The target was a DUF2203 domain-containing protein from a Candidatus Diapherotrites archaeon.

Target sequence: MTRRYFTLAEAQRALPKVKLHLEKLMALQDEVIALSGVKVHAEQMDLTAHVLAININKRFHELSFKYYAELEAVTKLGVHIKDVSQGIVDFYSKLGEKDIMLCWQFDEPAILHYHTEEDGFEGRKPIQELNQKLAEEIRSLL

Starting antibody Fv, with VH and VL each numbered sequentially: VH: QVQLVQSGAEVKKPGASVKVSCKASGYSDHYRLMHWVRQAPGQRPEWMGWIGSLLEFAKYSQKFQDRVNLTRDTSASTVFMELINLRFEDTAIYYCIRSYLGFPWGQGTLVTVSS VL: EIVLTQSPLSLPVTLGQPASISCRSSQDPLPKYKNSSFNWFQQRPGQSPRRLIYKISNRDSGVPDRFSGSGSGTDFTLRISRVEAEDIGVYYCMQLPGLILTFGQGTRLEIK

Structure prediction before any mutation:
Amino acid sequence: MTRRYFTLAEAQRALPKVKLHLEKLMALQDEVIALSGVKVHAEQMDLTAHVLAININKRFHELSFKYYAELEAVTKLGVHIKDVSQGIVDFYSKLGEKDIMLCWQFDEPAILHYHTEEDGFEGRKPIQELNQKLAEEIRSLL
Amino acid sequence: QVQLVQSGAEVKKPGASVKVSCKASGYSDHYRLMHWVRQAPGQRPEWMGWIGSLLEFAKYSQKFQDRVNLTRDTSASTVFMELINLRFEDTAIYYCIRSYLGFPWGQGTLVTVSS
Amino acid sequence: EIVLTQSPLSLPVTLGQPASISCRSSQDPLPKYKNSSFNWFQQRPGQSPRRLIYKISNRDSGVPDRFSGSGSGTDFTLRISRVEAEDIGVYYCMQLPGLILTFGQGTRLEIK
Repeated sequence: MTRRYFTLAEAQRALPKVKLHLEKLMALQDEVIALSGVKVHAEQMDLTAHVLAININKRFHELSFKYYAELEAVTKLGVHIKDVSQGIVDFYSKLGEKDIMLCWQFDEPAILHYHTEEDGFEGRKPIQELNQKLAEEIRSLL
Repeated sequence: QVQLVQSGAEVKKPGASVKVSCKASGYSDHYRLMHWVRQAPGQRPEWMGWIGSLLEFAKYSQKFQDRVNLTRDTSASTVFMELINLRFEDTAIYYCIRSYLGFPWGQGTLVTVSS
Repeated sequence: EIVLTQSPLSLPVTLGQPASISCRSSQDPLPKYKNSSFNWFQQRPGQSPRRLIYKISNRDSGVPDRFSGSGSGTDFTLRISRVEAEDIGVYYCMQLPGLILTFGQGTRLEIK
């Protein structure tokens, strides 16, 4: 499957569906972490403690399966999840021939930032700078 | 943006109990895992526990596990922290905190334990 | 069982000057939890804490760029390049391994 590139408009239109899957991923991640913190306390592993440990492991794997099912669903949209806990996703896009990332963090009202792959989330810039850079690039060809 | 609104200040006697509510305003469909901490005057915040949203179970700090109970009312978008057998040293501001996404804190609930 | 130790506990600073706050974690390190959050919180007088920094060095939305975080292993630093009057308050480092919130003692920033 080749990399999907988005225009800003395409990425903005995809955002509601991405948000829905990301919400589920974040909730599932919380619950998987919460379950992994449950310990079977037994000085000696008798049958009762062993059965309890098995049931905890079964539930952990069940939730993990649901997590990866949601991860697959968002990945098939062509979106790159950078950080589930912080709700950070990237959409590949282009500035001329260059690859850029349209960057969104959960609860932001829209896609308002971009970055290069090298700059990452910390180096993201306002989307308005894309128009300025494009205008400058066109002028340099004249 | 989620807002966490807590119930008002309480004055209690030693040996009583208190139940503090925390309601997520403007965010009703998903309840992320919710923490509770307390902050005594001049002290650092102290973690008391959390309650999950999907599994509906809680994890408690070892210090509080015998006296704290966390519950959730999904129909009201509300989480509750109950602390029983109150002591003078339980005087503090109690906060709910949503896990991740900026770790938003409620406004705090002052609980004063005095005779 | 992680303990976070902040230094200094009290930090008087002249307006416009830099400030630096250190936090040391008692546990060295958790390589598979490298992005288990190391955070900095600001608590202004009479307010709830707000997050400034997550994942060691990432500023939260709306946090001025005069705030920066750095660190590795067990040693972490919050820097304010130019202290402003609104920066008065108590600053806490925080980690949450296994979703257990652990705070440092706090550093009280005061204007002198």

All structures and binding outcomes here were predicted from modeled interfaces, and none was measured.

## Candidate 1: VH R32Q, VH Y100F, VL Y54R

Together, VH R32Q, VH Y100F and VL Y54R were predicted to impair binding relative to the starting design. VH R32 in CDR-H1 had grazed target M26 and A27, VH Y100 in CDR-H3 had rested against target S85, and framework residue VL Y54 had leaned on target Q86. The variant could not be placed reliably, and no single mutation could be blamed. The starting design remained the running best.

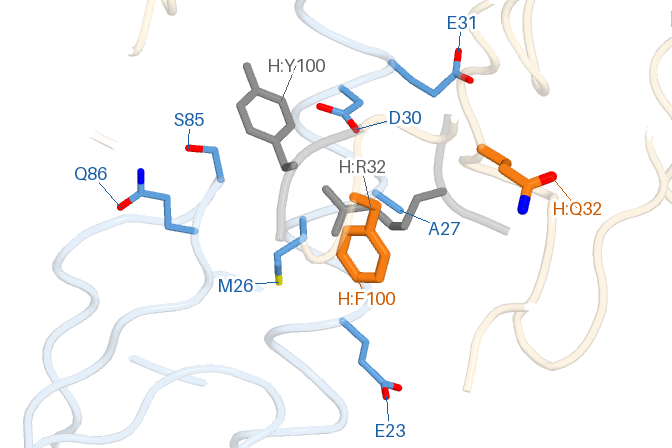
VH Y100F and R32Q near target M26, A27 and S85, with old side chains in gray, new ones in orange and target residues in blue. Each close-up shows one of several predicted models, with close polar atoms joined by dashes; the discussion ignores those that don't recur across predictions.

## Candidate 2: VH S99T

VH S99T was predicted to improve binding and was carried forward. Serine at this CDR-H3 position had made no lasting contact, whereas threonine hydrogen-bonded to target D30. In this setting, the added methyl group may have helped orient the hydroxyl. Elsewhere, VH R32 settled against target A27, and the backbones of VH Q1 and L101 gained hydrogen bonds to target D107 and the target S85 backbone, respectively.

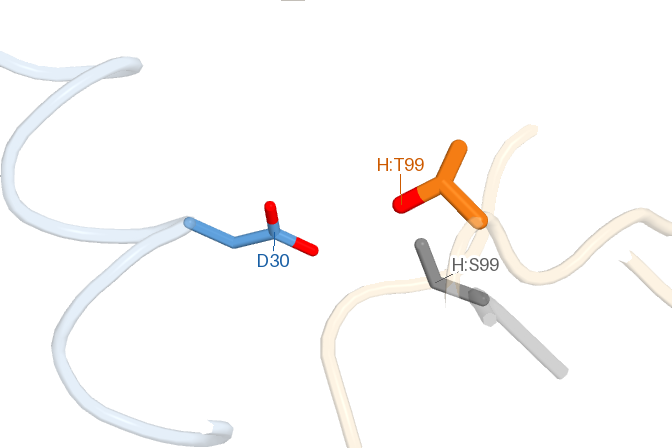
VH S99T beside target D30.

## Candidate 3: VL N35F

VL N35F left predicted affinity about level and was not kept. Neither side chain at this CDR-L1 position engaged the target steadily, so the aromatic ring apparently had nothing to bury itself against.

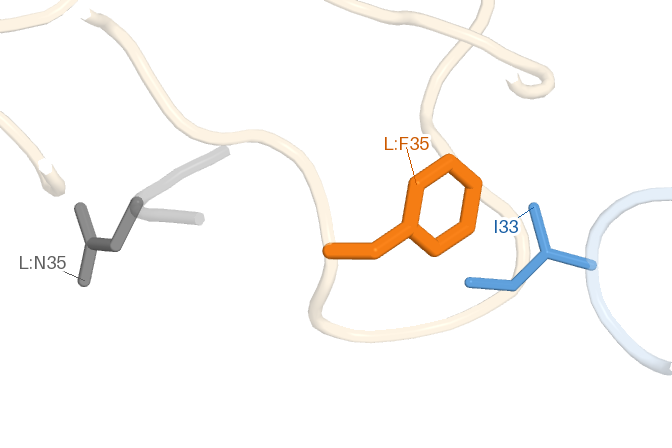
VL N35F near target I33, with the old binder superposed on the new pose.

## Candidate 4: VH Y100E

With VH Y100E, predicted affinity fell sharply, so tyrosine stayed. In the running best it lay against target M26, D30, V84 and S85 and hydrogen-bonded to target Q29 and D30. The glutamate variant had no dependable pose. Bringing a negative charge close to target D30 was a plausible cause.

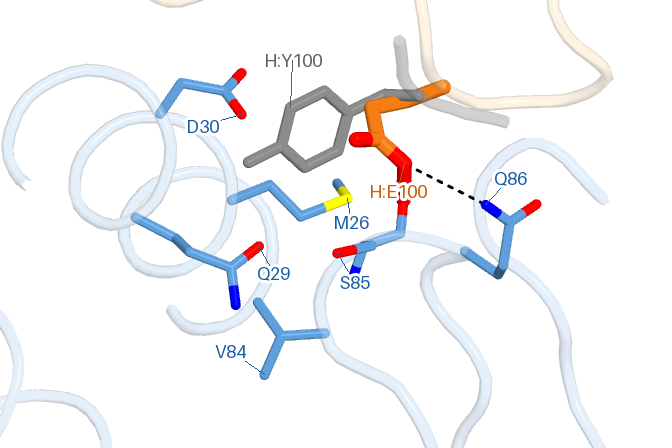
VH Y100E among target M26, Q29, D30, V84 and S85.

## Candidate 5: VH G52H, VH G102N, VL Y54R

Combining VH G52H, VH G102N and VL Y54R gave a large predicted loss, and none was retained. VH G52 in CDR-H2 had skimmed target E31. VH G102 in CDR-H3 had brushed target Q86, which VL Y54 contacted more fully. Replacing glycines can crowd an interface or strain a loop, but without a trustworthy complex the cause stayed open.

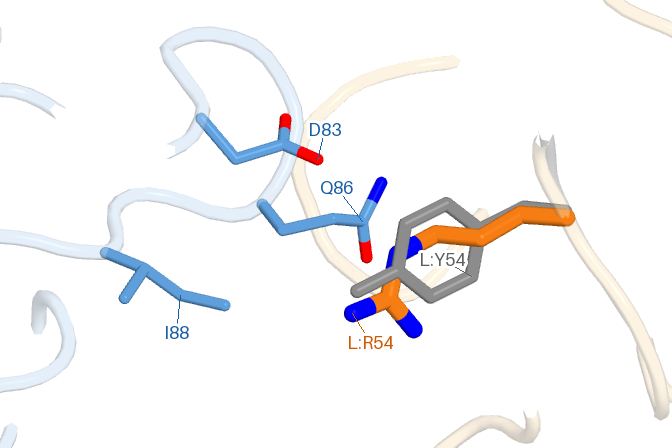
VL Y54R near target D83, Q86 and I88, with the variant overlaid on the earlier pose.

## Candidate 6: VH W50M, VH L54I, VL R59Y

The candidate carrying VH W50M, VH L54I and VL R59Y was much less likely to bind, by the model, and was dropped. In CDR-H2, VH W50 had covered target A34, while VH L54 had met target L28 and E31, bonding to the latter through its backbone. VL R59 in CDR-L2 had held target E122 by a salt bridge and a backbone hydrogen bond. No convincing pose emerged. Altered packing and the missing positive charge could each have contributed.

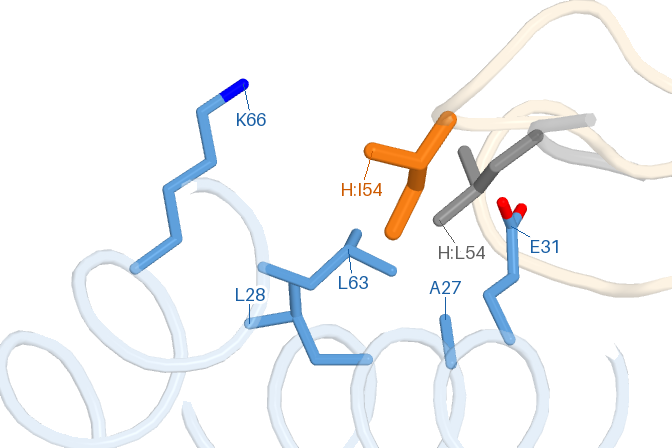
VH L54I near target A27, L28, E31 and L63.

## Candidate 7: VH G26A

VH G26A was predicted to be roughly neutral, leaving the running best in place. This CDR-H1 position had no persistent target contact before or after. The bond from the VH Q1 backbone to target D107 disappeared, which suggested that it had contributed little.

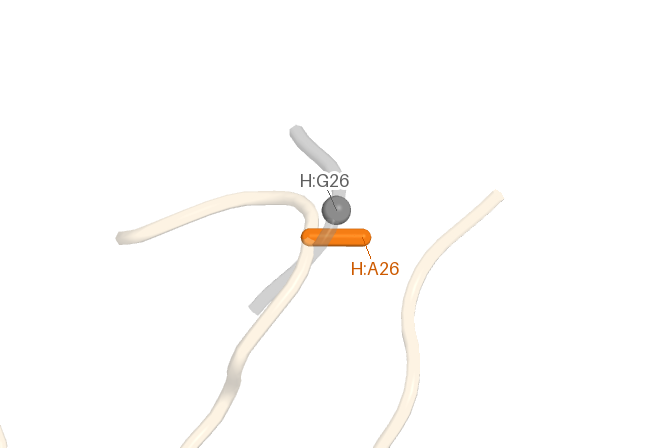
VH G26A, with no target residue near enough to draw.

## Candidate 8: VH L55Y

VH L55Y was expected to hurt binding severely and was discarded. The CDR-H2 leucine had nestled against E31 and L35 on a target helix, with its backbone hydrogen-bonded to that glutamate. The model could not settle on a complex with tyrosine, whose longer, polar-tipped ring probably suited this spot less well than a compact aliphatic group.

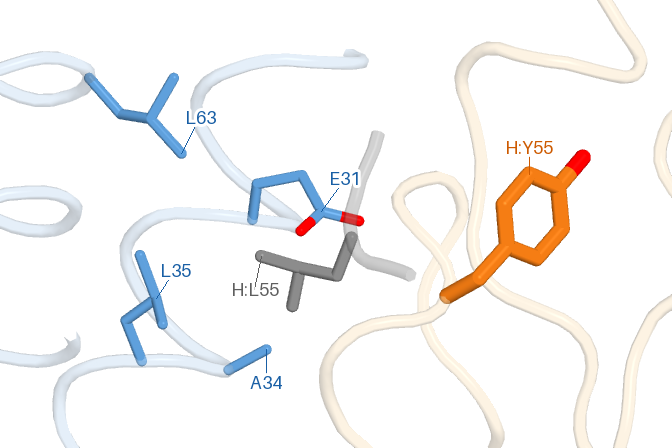
VH L55Y beside target E31, A34, L35 and L63.

## Candidate 9: VL Y54Q, G98W, L99Y

VL Y54Q, G98W and L99Y were together predicted to impair binding greatly, and the running best held. VL Y54 had contacted target Q86. In CDR-L3, VL G98 had only just reached target I33, while VL L99 had sat against target D30, I33 and A34. Enlarging neighboring residues may have crowded the helix, but the pose was uncertain and the lost framework ring could also have mattered.

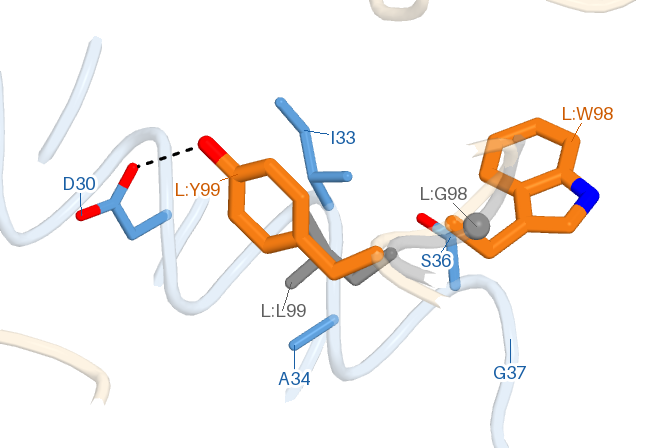
VL L99Y and G98W along target D30, I33, A34, S36 and G37.

## Candidate 10: VH S53A, L101I

Predicted affinity rose with VH S53A and L101I, and both joined the running best. VH A53 in CDR-H2 gave up serine's side-chain hydrogen bond to target E31 but kept the backbone one. VH L101 had touched target M26 and F106 and bonded to the target S85 backbone. Isoleucine instead fitted against target Q86, Q105 and F106.

Elsewhere, VH R32 gained a salt bridge to target D30, and VL R59 lost its backbone bond to target E122. Neither mutation was tested alone, so the credit belonged to the pair.

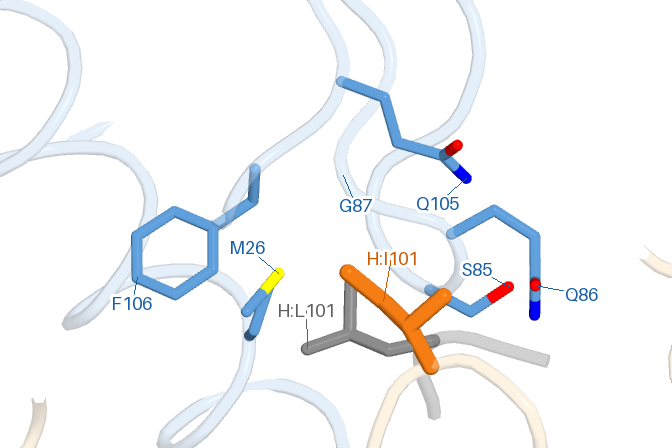
VH L101I among target M26, S85, Q86, Q105 and F106.

## Candidate 11: VH L33V, VL N58G, VL D60E

VH L33V, VL N58G and VL D60E produced a predicted loss and were set aside. In CDR-H1, VH L33 had lightly touched target E31 and A34, whereas valine pressed against target D30. In CDR-L2, VL position 58 stayed at the fringe of target E122, and VL E60 turned a glancing contact with target Q86 into a hydrogen bond. VL R59 also recovered its backbone bond to target E122. These added contacts did not explain the loss.

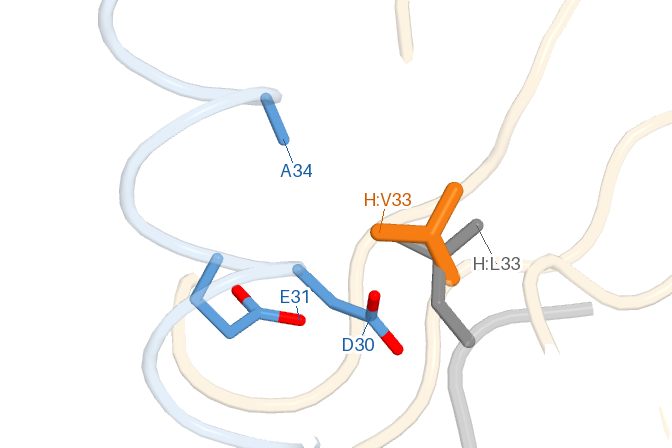
VH L33V near target D30, E31 and A34.

## Candidate 12: VH Y100N

VH Y100N made little difference to predicted binding and was not adopted. Tyrosine had by now been lying against target F106, while asparagine only grazed target M26 and S85. Hydrogen bonds from VH S28 to target E23 and from VH T99 to target D30 also vanished. This tolerance hinted that the trouble with VH Y100E had been charge more than ring loss, although the backgrounds differed.

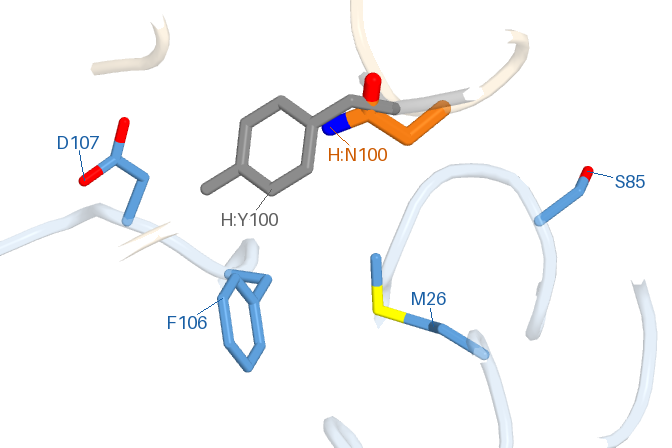
VH Y100N near target M26, S85, F106 and D107.

## Candidate 13: VH L55I, VH T99S, VL G98Y

VH L55I, VH T99S and VL G98Y delivered a large predicted gain, making this candidate the running best. Where VL G98 had scarcely met target I33 and A34, tyrosine lay over target S36 and G37, small residues that plausibly left room for a ring. VH I55 preserved leucine's backbone bond to target E31 and its packing with target E31 and L35, but no longer reached target L63.

The restored VH S99 kept the hydrogen bond to target D30, so that bond did not require threonine here. VH W50 gained contact with target V38, while VH I101 lost target F106. The new tyrosine surface was an attractive explanation, but no candidate isolated it.

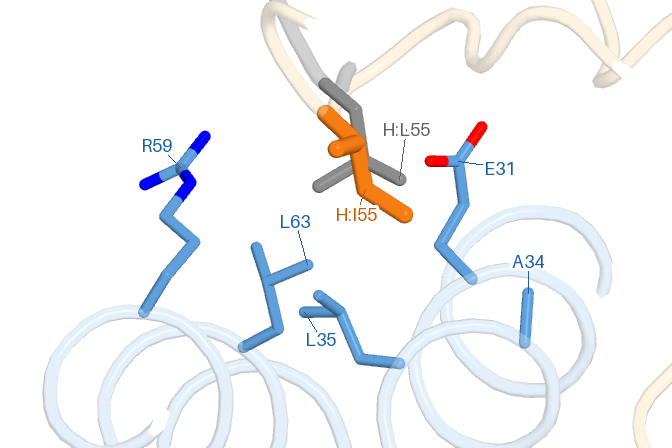
VH L55I beside target E31, L35, R59 and L63.

## Candidate 14: VH A53Y, I55Y

With VH A53Y and I55Y, the antibody was less likely to bind, by the model, and neither mutation was kept. Both positions retained their backbone bonds to target E31. VH Y53 added no contact, and VH Y55 traded packing with target E31 and L35 for target R59. VH W50 and F57 both lost touch with target V38, suggesting that the added bulk disturbed the seating of CDR-H2.

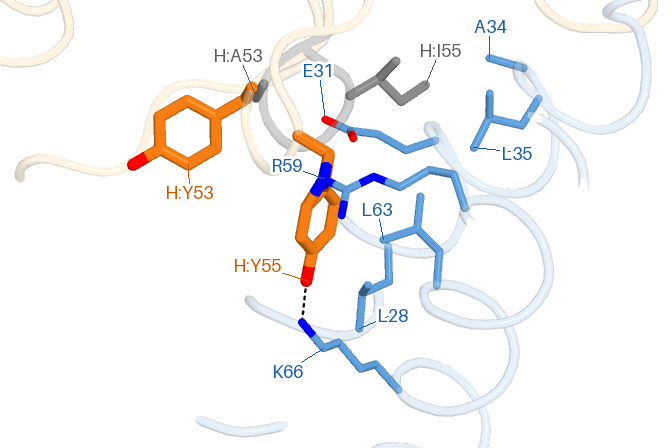
VH I55Y and A53Y near target E31, L35, R59 and L63.

## Candidate 15: VH G52H

On its own, VH G52H was predicted to impair binding heavily and was rejected. Glycine had made only faint contact with target E31, and the histidine variant could not be positioned with confidence. The loop probably needed either glycine's small size or its backbone freedom, which could also have contributed to the result of candidate 5.

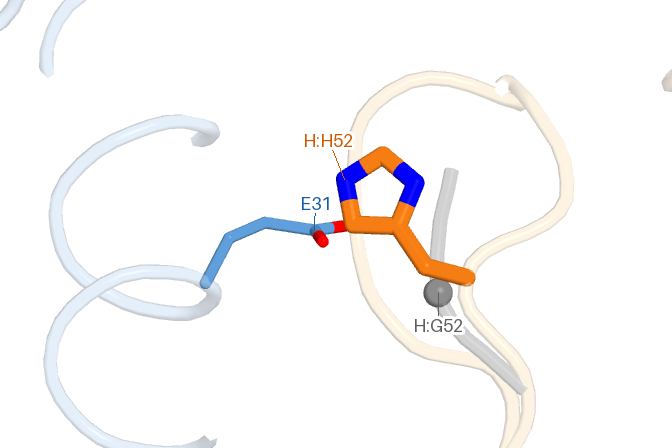
VH G52H beside target E31, with the variant overlaid on the earlier pose.

## What the predictions favored

Candidate 13 was the best overall, with predicted binding far better than at the start. It carried VH S53A, L55I and L101I plus VL G98Y, with VH position 99 back at serine.

Final sequence: VH: QVQLVQSGAEVKKPGASVKVSCKASGYSDHYRLMHWVRQAPGQRPEWMGWIGALIEFAKYSQKFQDRVNLTRDTSASTVFMELINLRFEDTAIYYCIRSYIGFPWGQGTLVTVSS VL: EIVLTQSPLSLPVTLGQPASISCRSSQDPLPKYKNSSFNWFQQRPGQSPRRLIYKISNRDSGVPDRFSGSGSGTDFTLRISRVEAEDIGVYYCMQLPYLILTFGQGTRLEIK

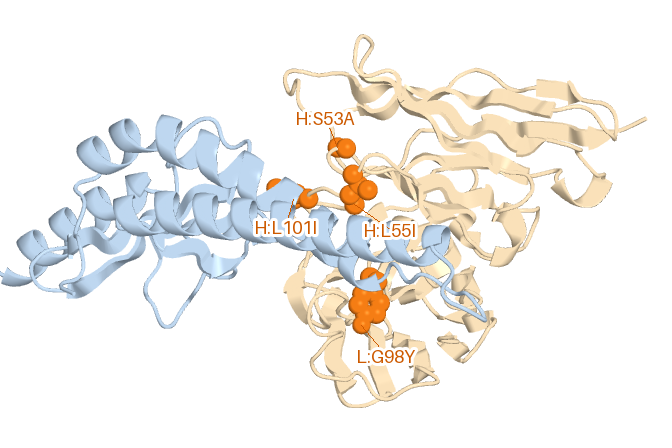
The final complex, with the target in pale blue, the binder in pale orange and side chains that differ from the start as orange spheres.

The confidently modeled interface ran mainly along a target helix. There the predictions favored backbone hydrogen bonds from VH A53, L54 and I55 to target E31, aliphatic side chains at VH 54 and 55 against target L28, L35 and L63, and aromatic VH W50 and F57 around target V38. A small hydroxyl residue at VH 99 suited target D30. VH H30 and R32 covered target E23, M26 and A27 at one end, while VL L99 and Y98 carried the contact on to target A34, S36 and G37.

On the adjoining patch, aliphatic VH I101 and framework residues VL R51 and Y54 met target Q86, and positively charged VL K55 paired with target D83. VH position 100 accepted uncharged tyrosine or asparagine.

The predictions argued against glutamate at VH 100, tyrosine at VH 55 and histidine in place of VH G52. Keeping VL Y54 also looked prudent, although it was only ever replaced alongside other mutations.